An antibody Fv against the C-terminal domain of stringent starvation protein A

A protein surface that mixes charged and nonpolar side chains poses a double problem: a binder must cover the nonpolar groups while compensating the charged ones for the water it displaces. The GST C-terminal domain of the stringent starvation protein A homolog from Haemophilus ducreyi presented such a site, largely helical, with arginine, lysine and acidic residues set among leucines and a tryptophan.

Target sequence: YPVLRGKSRLTMHRIEQDWYSLIDIVNKNPESKEAKKALSQLREEMLALGSVFAATSYFMSDEFSLVDCYIAPLLWRMHNLGVQFTGAGGKAIKAYMTKVFQRDSFSQSIGGSAPKHL

Starting Fv, heavy and light variable domains: VH: EVQLLESGGGLVQPGGSLRLSCAASGFTFSSTAMSWVRQAPGKGLEWVSSILLSGGVTYYADSVKGRFTISRDNSKNTLYLQMNSLRAEDTAVYYCARRLTILSELLNQKPVWGQGTTVTVSS VL: QAVLTQPASLSASPGASASLTCTLRSGINVGNKDIYWYQQKPGSPPQYLLRYISESFKQQGSGVPSRFSGSKDASANAGILLISGLQSEDEADYYCMINHNLDEVFGGGTKLTVL

In silico complex, binder last:
């Protein structure tokens, strides 16, 4: 439906604008106070979406889609940075991560360079 | 339905302290990032501080760093701004506002501002 | 150099159009930024008008007439608020805002006079 497609496109732009820009701060100086704040912001905003992650098999859909291609690499990066996903929201996110990280297409993508602009 | 109501403004001497409160209703406060924005008489809007959902992550404008502390009590649906070492330049109407995040977008939330509370710093 | 620059004032006639600009500092690309617009009438708090990234990704504030619209001028590195069919109640101060480096940044505001 147009409404669902419009919401997905807006979500992808928000992820890129808000969340990937926070990762850029981390990458610039990972040990800085700014990097630690950026990771804490990412963690808090992700945990607040726990119910969204729990509501469907993939992010906002029961089918794997382009939005998952935006959020899954971000979660992978946060995992590798040692971010802890706790509480009920964290359970939902970890279940999503386990499912998505086990996909053959995702495993192959982390073995090579991901496109900088998805 | 969505309401933000500031309180705690008043007249205070330079070097004094004041604590502002913002009571929130009509939305899930604990899932919303919040900001304080001020407006000096006859001047434009100036961002002061922001706080994330749990209260563990805070941001401050350079003009207030070290003097102001933003906090929240999610059990009371209340945002706070502790203002210390007040200066004449801090004289303004102080607004609390919802800061948009990706969660706000998914919940179809829009920016909301309170009515403001006036702080006057004068001898 | 200010992060956002707005003209201090602008005048236009009833029924005409007003184009309010919000110019980003060199080094900040307007194409990558959500531009938020607020209206403020004397004695009142600011009210959200709209936000604009692109024609595909924009949002109108609740109850905001369609004669208010957003756009961008990439060559000028500026966000634009267009108000068509100006009415006397459109006389107000208008602020743009962006999120930049974890901060919320407001422009200086434009006072619109409808004569």
């Amino acid at each position: 439906y147009p409404v669902l497609r419009g919401k997905s496109r807006l979500t992808m732009h928000r992820i890129e604008q808000d969340w990937y820009s926070l990762i850029d701060i981390v990458n610039k100086n990972p040990e800085s106070k700014e990097a630690k704040k950026a990771l804490s912001q990412l963690r808090e905003e992700m945990l607040a979406l726990g119910s969204v992650f729990a509501a469907t098999s993939y992010f906002m859909s029961d089918e794997f889609s382009l939005v998952d291609c935006y959020i899954a690499p971000l979660l992978w990066r946060m995992h590798n940075l040692g971010v802890q996903f706790t509480g009920a929201g964290g359970k939902a996110i970890k279940a999503y991560m386990t499912k998505v990280f086990q996909r053959d297409s995702f495993s192959q993508s982390i073995g090579g360079s991901a496109p900088k602009h998805l | 339905e969505v309401q933000l109501l500031e309180s705690g403004g008043g007249l205070v001497q330079p070097g004094g302290s004041l604590r502002l409160s913002c009571a929130a209703s009509g939305f899930t406060f604990s899932s919303t990032a919040m900001s304080w924005v001020r407006q000096a008489p006859g001047k434009g809007l100036e961002w002061v501080s922001s706080i994330l959902l749990s209260g563990g992550v805070t941001y401050y404008a350079d003009s207030v760093k070290g003097r102001f502390t933003i906090s929240r009590d999610n059990s009371k649906n209340t945002l706070y701004l502790q203002m210390n070492s007040l200066r004449a330049e801090d004289t303004a109407v102080y607004y609390c506002a919802r800061r948009l995040t990706i969660l706000s977008e998914l919940l179809n939330q829009k920016p909301v501002w309170g009515q403001g509370t006036t702080v006057t710093v004068s001898s | 150099q200010a992060v956002l620059t707005q003209p201090a004032s602008l005048s236009a006639s009833p029924g005409a159009s007003a184009s309010l600009t919000c110019t980003l500092r060199s080094g900040i690309n307007v194409g990558n930024k959500d531009i938020y617009w607020y209206q403020q009438k004397p004695g009142s708090p600011p009210q959200y008008l709209l936000r604009y990234i692109s024609e595909s990704f924009k949002q109108q504030g609740s109850g905001v007439p369609s004669r208010f619209s957003g756009s961008k001028d990439a060559s000028a590195n500026a966000g634009i608020l267009l108000i068509s069919g100006l009415q006397s109640e459109d006389e107000a101060d208008y602020y743009c805002m962006i999120n930049h480096n974890l901060d919320e940044v407001f422009g200086g505001g434009t006072k619109l006079t409808v004569l």

Residues are numbered sequentially along each chain, not by an antibody scheme. Every structure and binding outcome here was computed, not measured. Each trial made one mutation in the current lead, the best design up to that point.

Trial 1 made heavy L106W in CDR-H3, where the leucine lay against target L49 and M60. Introducing it greatly decreased the predicted affinity. The variant could not be placed reliably on the target, so its contacts were unknown, but the indole was probably too bulky for the space.

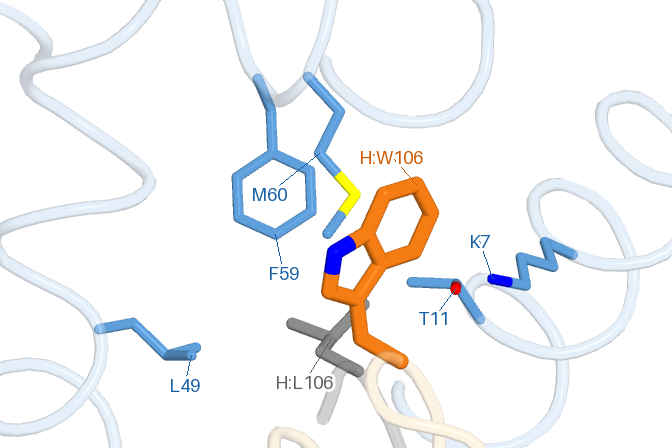
Heavy L106W, with the old side chain in gray, the new one in orange, and target residues including L49, F59 and M60 in blue. Each close-up shows one of several predicted models, with close polar atoms joined by dashes; only those that persist from model to model count as bonds in the text.

Trial 2 made light F57H in CDR-L2, replacing a ring that touched target R9, L10 and H13. The mutation was expected to leave binding about as it was, and was not kept. Histidine met target T11 instead, which suggested that the phenylalanine contacts were replaceable.

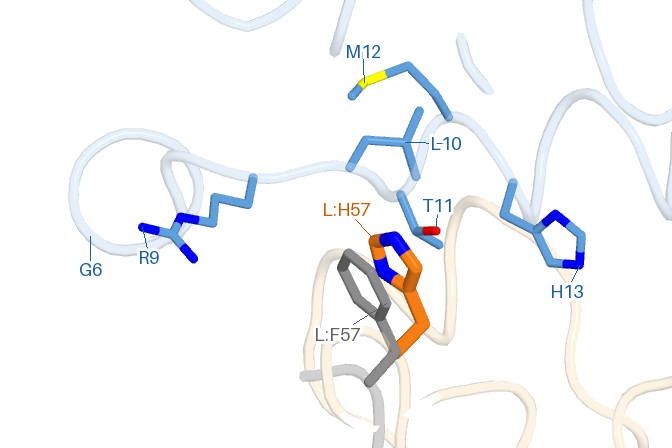
Light F57H beside target R9, L10, T11 and H13.

Trial 3, heavy E105V, removed a CDR-H3 glutamate that touched target L10 and formed a salt bridge with R14. The change was modelled as affinity-neutral and was set aside. Valine rested against both target residues, so nonpolar contact may have offset the lost ion pair.

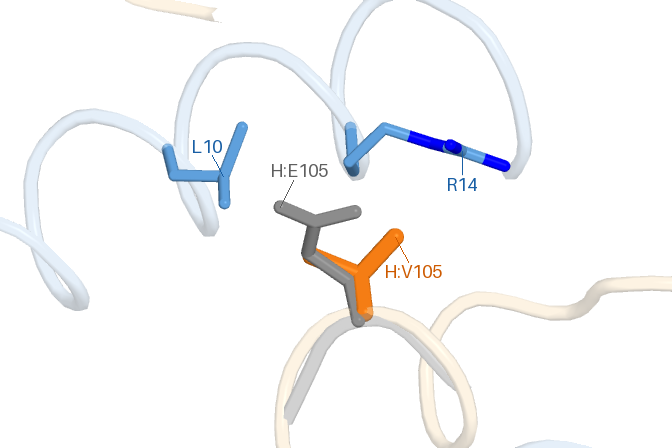
Heavy E105V with target L10 and R14.

Trial 4, light F57D, returned to the phenylalanine beside target R9, L10 and H13. The complex was predicted to form more readily, and this variant became the current lead. Aspartate touched target K7 and L10 and formed a salt bridge with R14, while CDR-H3 gained contacts with target D18, W19 and E45. Since histidine had brought no gain, the likely cause was a negative charge placed among basic residues.

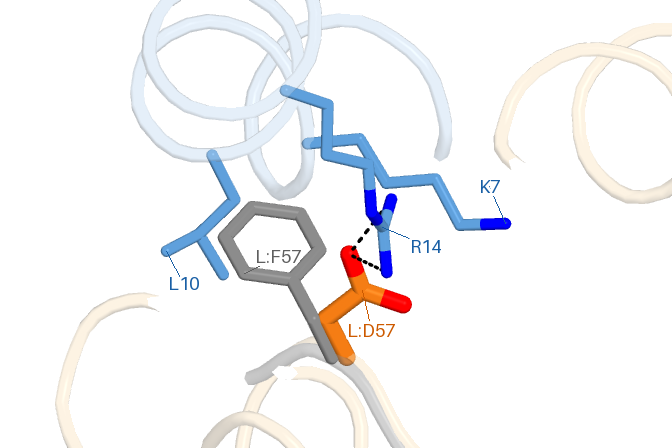
Light F57D with target K7, L10 and R14, the old binder laid onto the new pose.

Trial 5 made heavy L106Y, at a leucine that now touched target W19 as well as L49 and M60. Predicted affinity fell far below that of the current lead. No dependable bound structure emerged, and as with tryptophan, a large rigid ring probably did not fit.

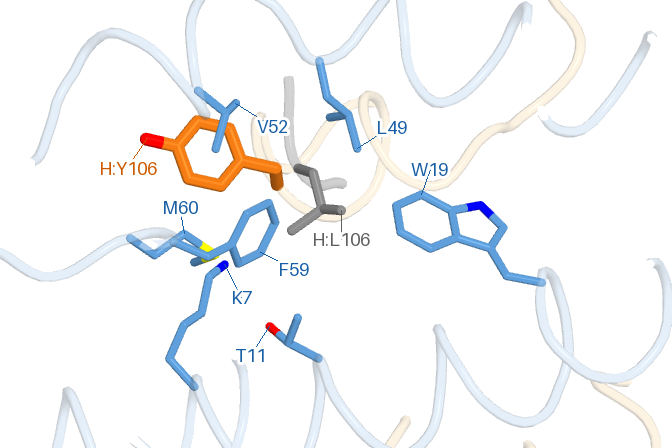
Heavy L106Y among target W19, L49, F59 and M60.

Trial 6, heavy L103I, altered a CDR-H3 leucine lying on target E45, A48 and L49. The complex was predicted to be much less stable. Its geometry was too uncertain to supply an explanation, although branching closer to the backbone may have disturbed the loop or its fit.

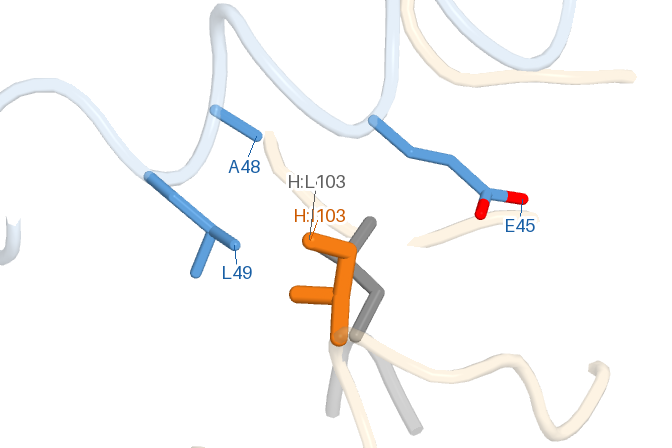
Heavy L103I beside target E45, A48 and L49.

Trial 7 made heavy V57T in CDR-H2, where valine touched target K37 and S40. Introducing threonine sharply decreased the computed affinity. It formed a hydrogen bond to target S40, but among other shifts, heavy L103, heavy L107 and light L102 lost their respective contacts with target E45, L49 and L22. The new bond apparently did not repay those losses and the cost of desolvating a hydroxyl.

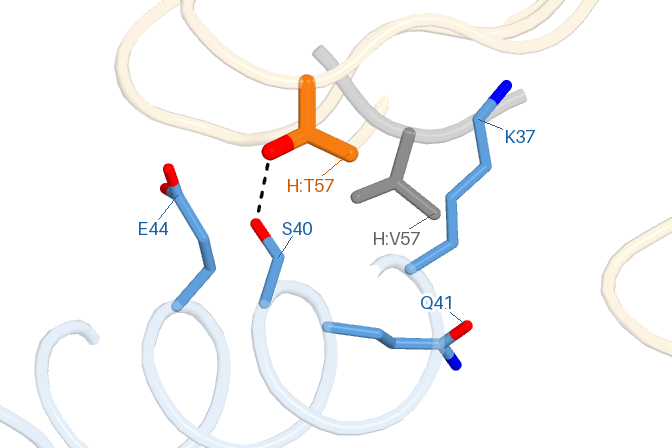
Heavy V57T with target K37, S40, Q41 and E44.

Trial 8, light L102Y, replaced a CDR-L3 leucine resting on target L22. The mutation was expected to weaken binding. Tyrosine kept that contact and also reached target Q41, so the contacts alone did not explain the loss. The stiff ring may have been awkward to accommodate.

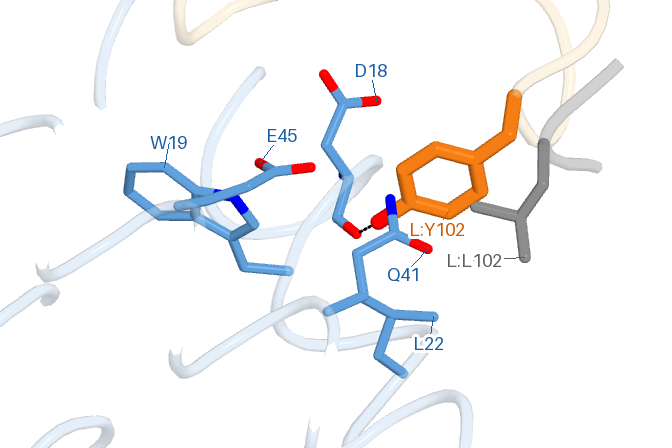
Light L102Y near target W19, L22 and Q41.

Trial 9 made heavy L52N, at a CDR-H2 leucine that touched target Q41. This was an affinity-neutral change in the prediction and was not carried forward. Asparagine formed a hydrogen bond to target E44, but heavy V57 and Y59 lost contact with target S40 and K37, respectively. Gains and losses plausibly cancelled.

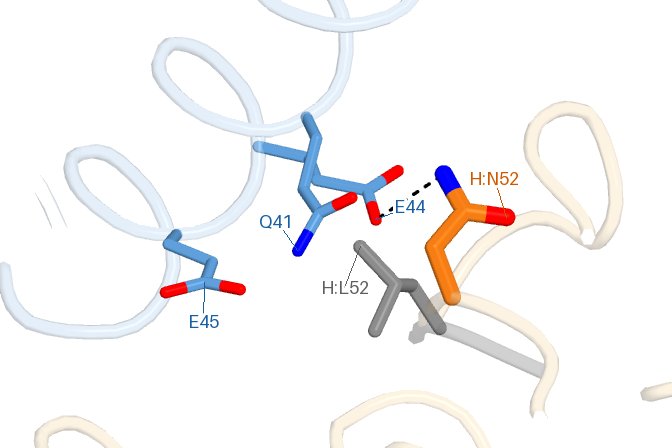
Heavy L52N beside target Q41, E44 and E45.

Trial 10, light L102M, again varied the leucine on target L22. The complex was predicted to form about as readily, and the leucine stayed. Methionine reached target E34, K37 and A38 as well as L22. Its flexible chain probably fitted more easily than tyrosine, though the wider reach brought no evident benefit.

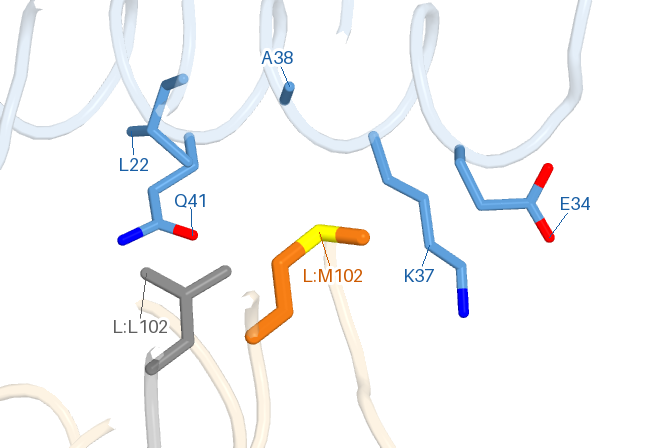
Light L102M with target L22, E34, K37 and A38.

Trial 11 made light N32D in CDR-L1, where asparagine lay against target Q17 and shared a backbone hydrogen bond with it. Predicted affinity was retained, and the current lead stood. Aspartate only grazed target Q17, suggesting that this contact contributed little.

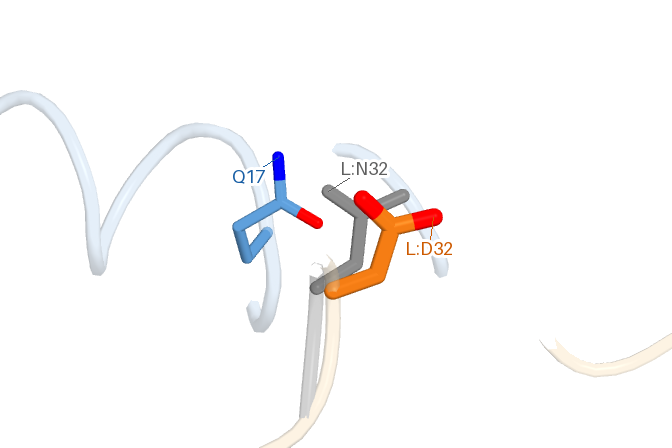
Light N32D and target Q17, the old binder laid onto the new pose.

Trial 12, heavy I102L, changed a CDR-H3 isoleucine seated among target R14, I15, D18 and W19. The complex was predicted to be more stable, and the mutation joined light F57D in the current lead. Leucine touched the same residues, so the gain presumably came from a better fit of shape. Comparison with heavy L103I showed that these isomers could not be assumed interchangeable.

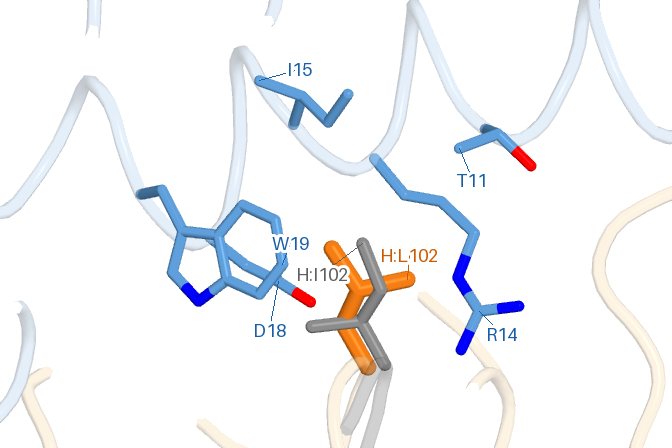
Heavy I102L among target R14, I15, D18 and W19.

Trial 13 made light G31S, at a CDR-L1 glycine with no persistent contact with the target. Introducing serine left the predicted affinity essentially unchanged, and glycine was retained. Serine found no lasting partner either, as would be expected outside the interface.

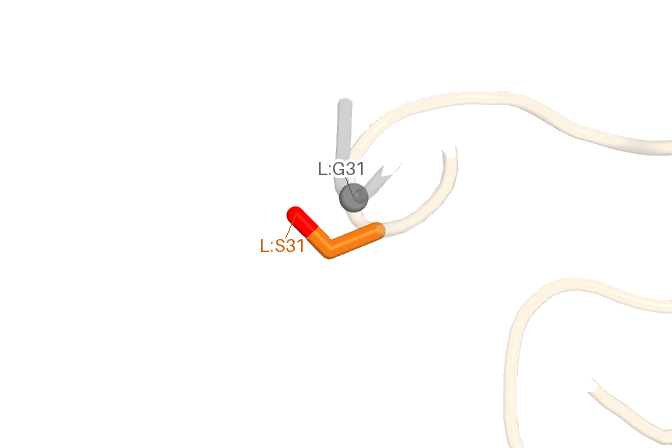
Light G31S, with no target residue close enough to be drawn.

Trial 14, heavy L52S, revisited the leucine against target Q41. The mutation was expected to improve binding and was added to the current lead. Serine merely brushed target E44. Elsewhere, light R51 settled against target R14, while heavy Y59 and L103 lost contact with target K37 and A48, respectively. These contacts did not readily explain the gain. Because the larger asparagine had been neutral, a small side chain may have given the interface room to adjust.

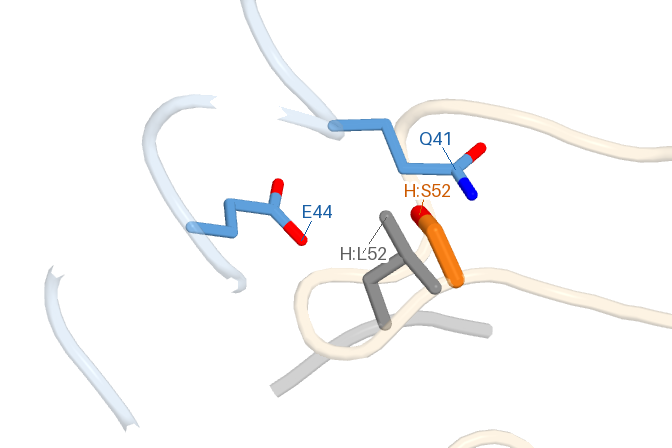
Heavy L52S beside target Q41 and E44.

Trial 15 made light S54F in CDR-L2, where serine scarcely reached target T11. The variant was computed to be affinity-neutral and was not adopted. Phenylalanine covered target R9, L10 and H13, as light F57 once had, while light D34 lost its packing against target R14. An aromatic ring on this patch again seemed to offer little net advantage.

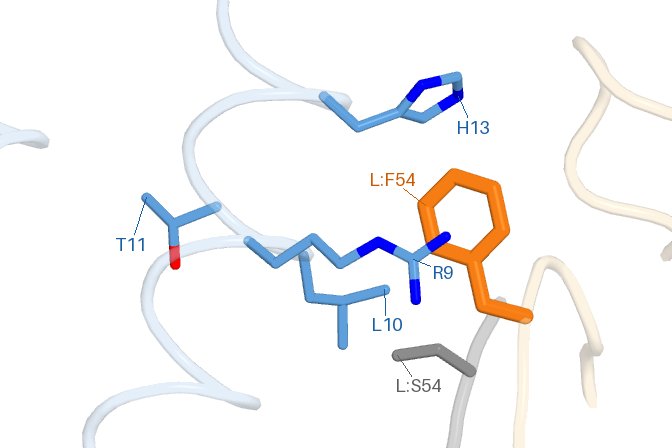
Light S54F with target R9, L10, T11 and H13.

Trial 16, heavy L106F, replaced the leucine touching target W19, L49 and M60. The complex was predicted to form less readily. Phenylalanine kept target W19 and M60 and reached T11 and F59, but lost L49. The penalty was milder than with tyrosine or tryptophan, consistent with a confined space in which the smallest of these rings did the least harm.

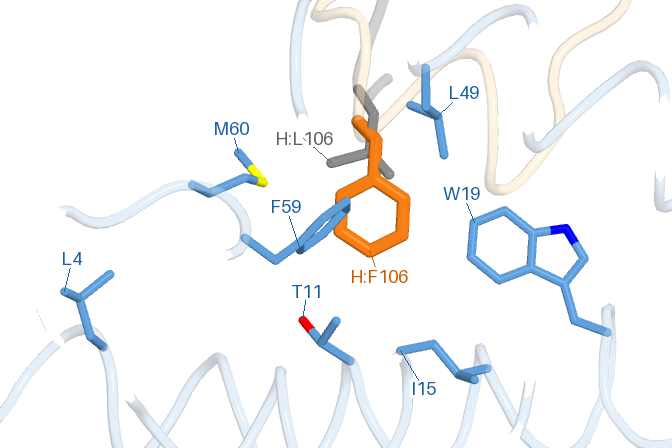
Heavy L106F among target T11, W19, L49, F59 and M60.

The best design overall carried light F57D, heavy I102L and heavy L52S. It was predicted to bind far better than the starting Fv, and its interface was modelled with confidence.

Final Fv: VH: EVQLLESGGGLVQPGGSLRLSCAASGFTFSSTAMSWVRQAPGKGLEWVSSISLSGGVTYYADSVKGRFTISRDNSKNTLYLQMNSLRAEDTAVYYCARRLTLLSELLNQKPVWGQGTTVTVSS VL: QAVLTQPASLSASPGASASLTCTLRSGINVGNKDIYWYQQKPGSPPQYLLRYISESDKQQGSGVPSRFSGSKDASANAGILLISGLQSEDEADYYCMINHNLDEVFGGGTKLTVL

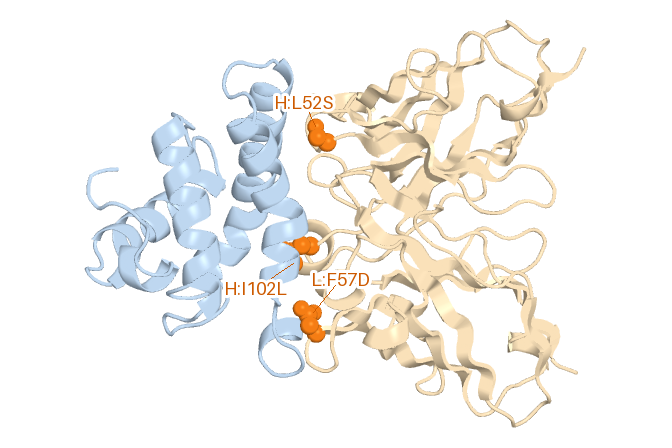
The whole final complex, with the target in pale blue, the binder in pale orange, and the side chains that differ from the start as orange spheres.

The predictions favored an aliphatic CDR-H3 flanked by polar contacts. Leucine was the preferred residue tested at heavy 102, against target I15 and W19, at heavy 103, against target E45 and L49, and at heavy 106, against target W19, L49 and M60. Target R14 formed salt bridges with light D57, light D34 and heavy E105. Aspartate was favored at light 57, whereas valine had served equally well at heavy 105 in the starting design. In CDR-H2, the predictions favored a small serine at heavy 52 and a nonpolar valine at heavy 57. Heavy L53 and S54 formed hydrogen bonds to target E44, and heavy Y59 to target Q41, although these positions were not varied.

The predictions argued against aromatic rings at heavy 106, isoleucine at heavy 103, threonine at heavy 57 and tyrosine at light 102. Reaching more target residues was not enough at this site, where the favored side chains appeared to be those that matched the local charge and fitted the available space.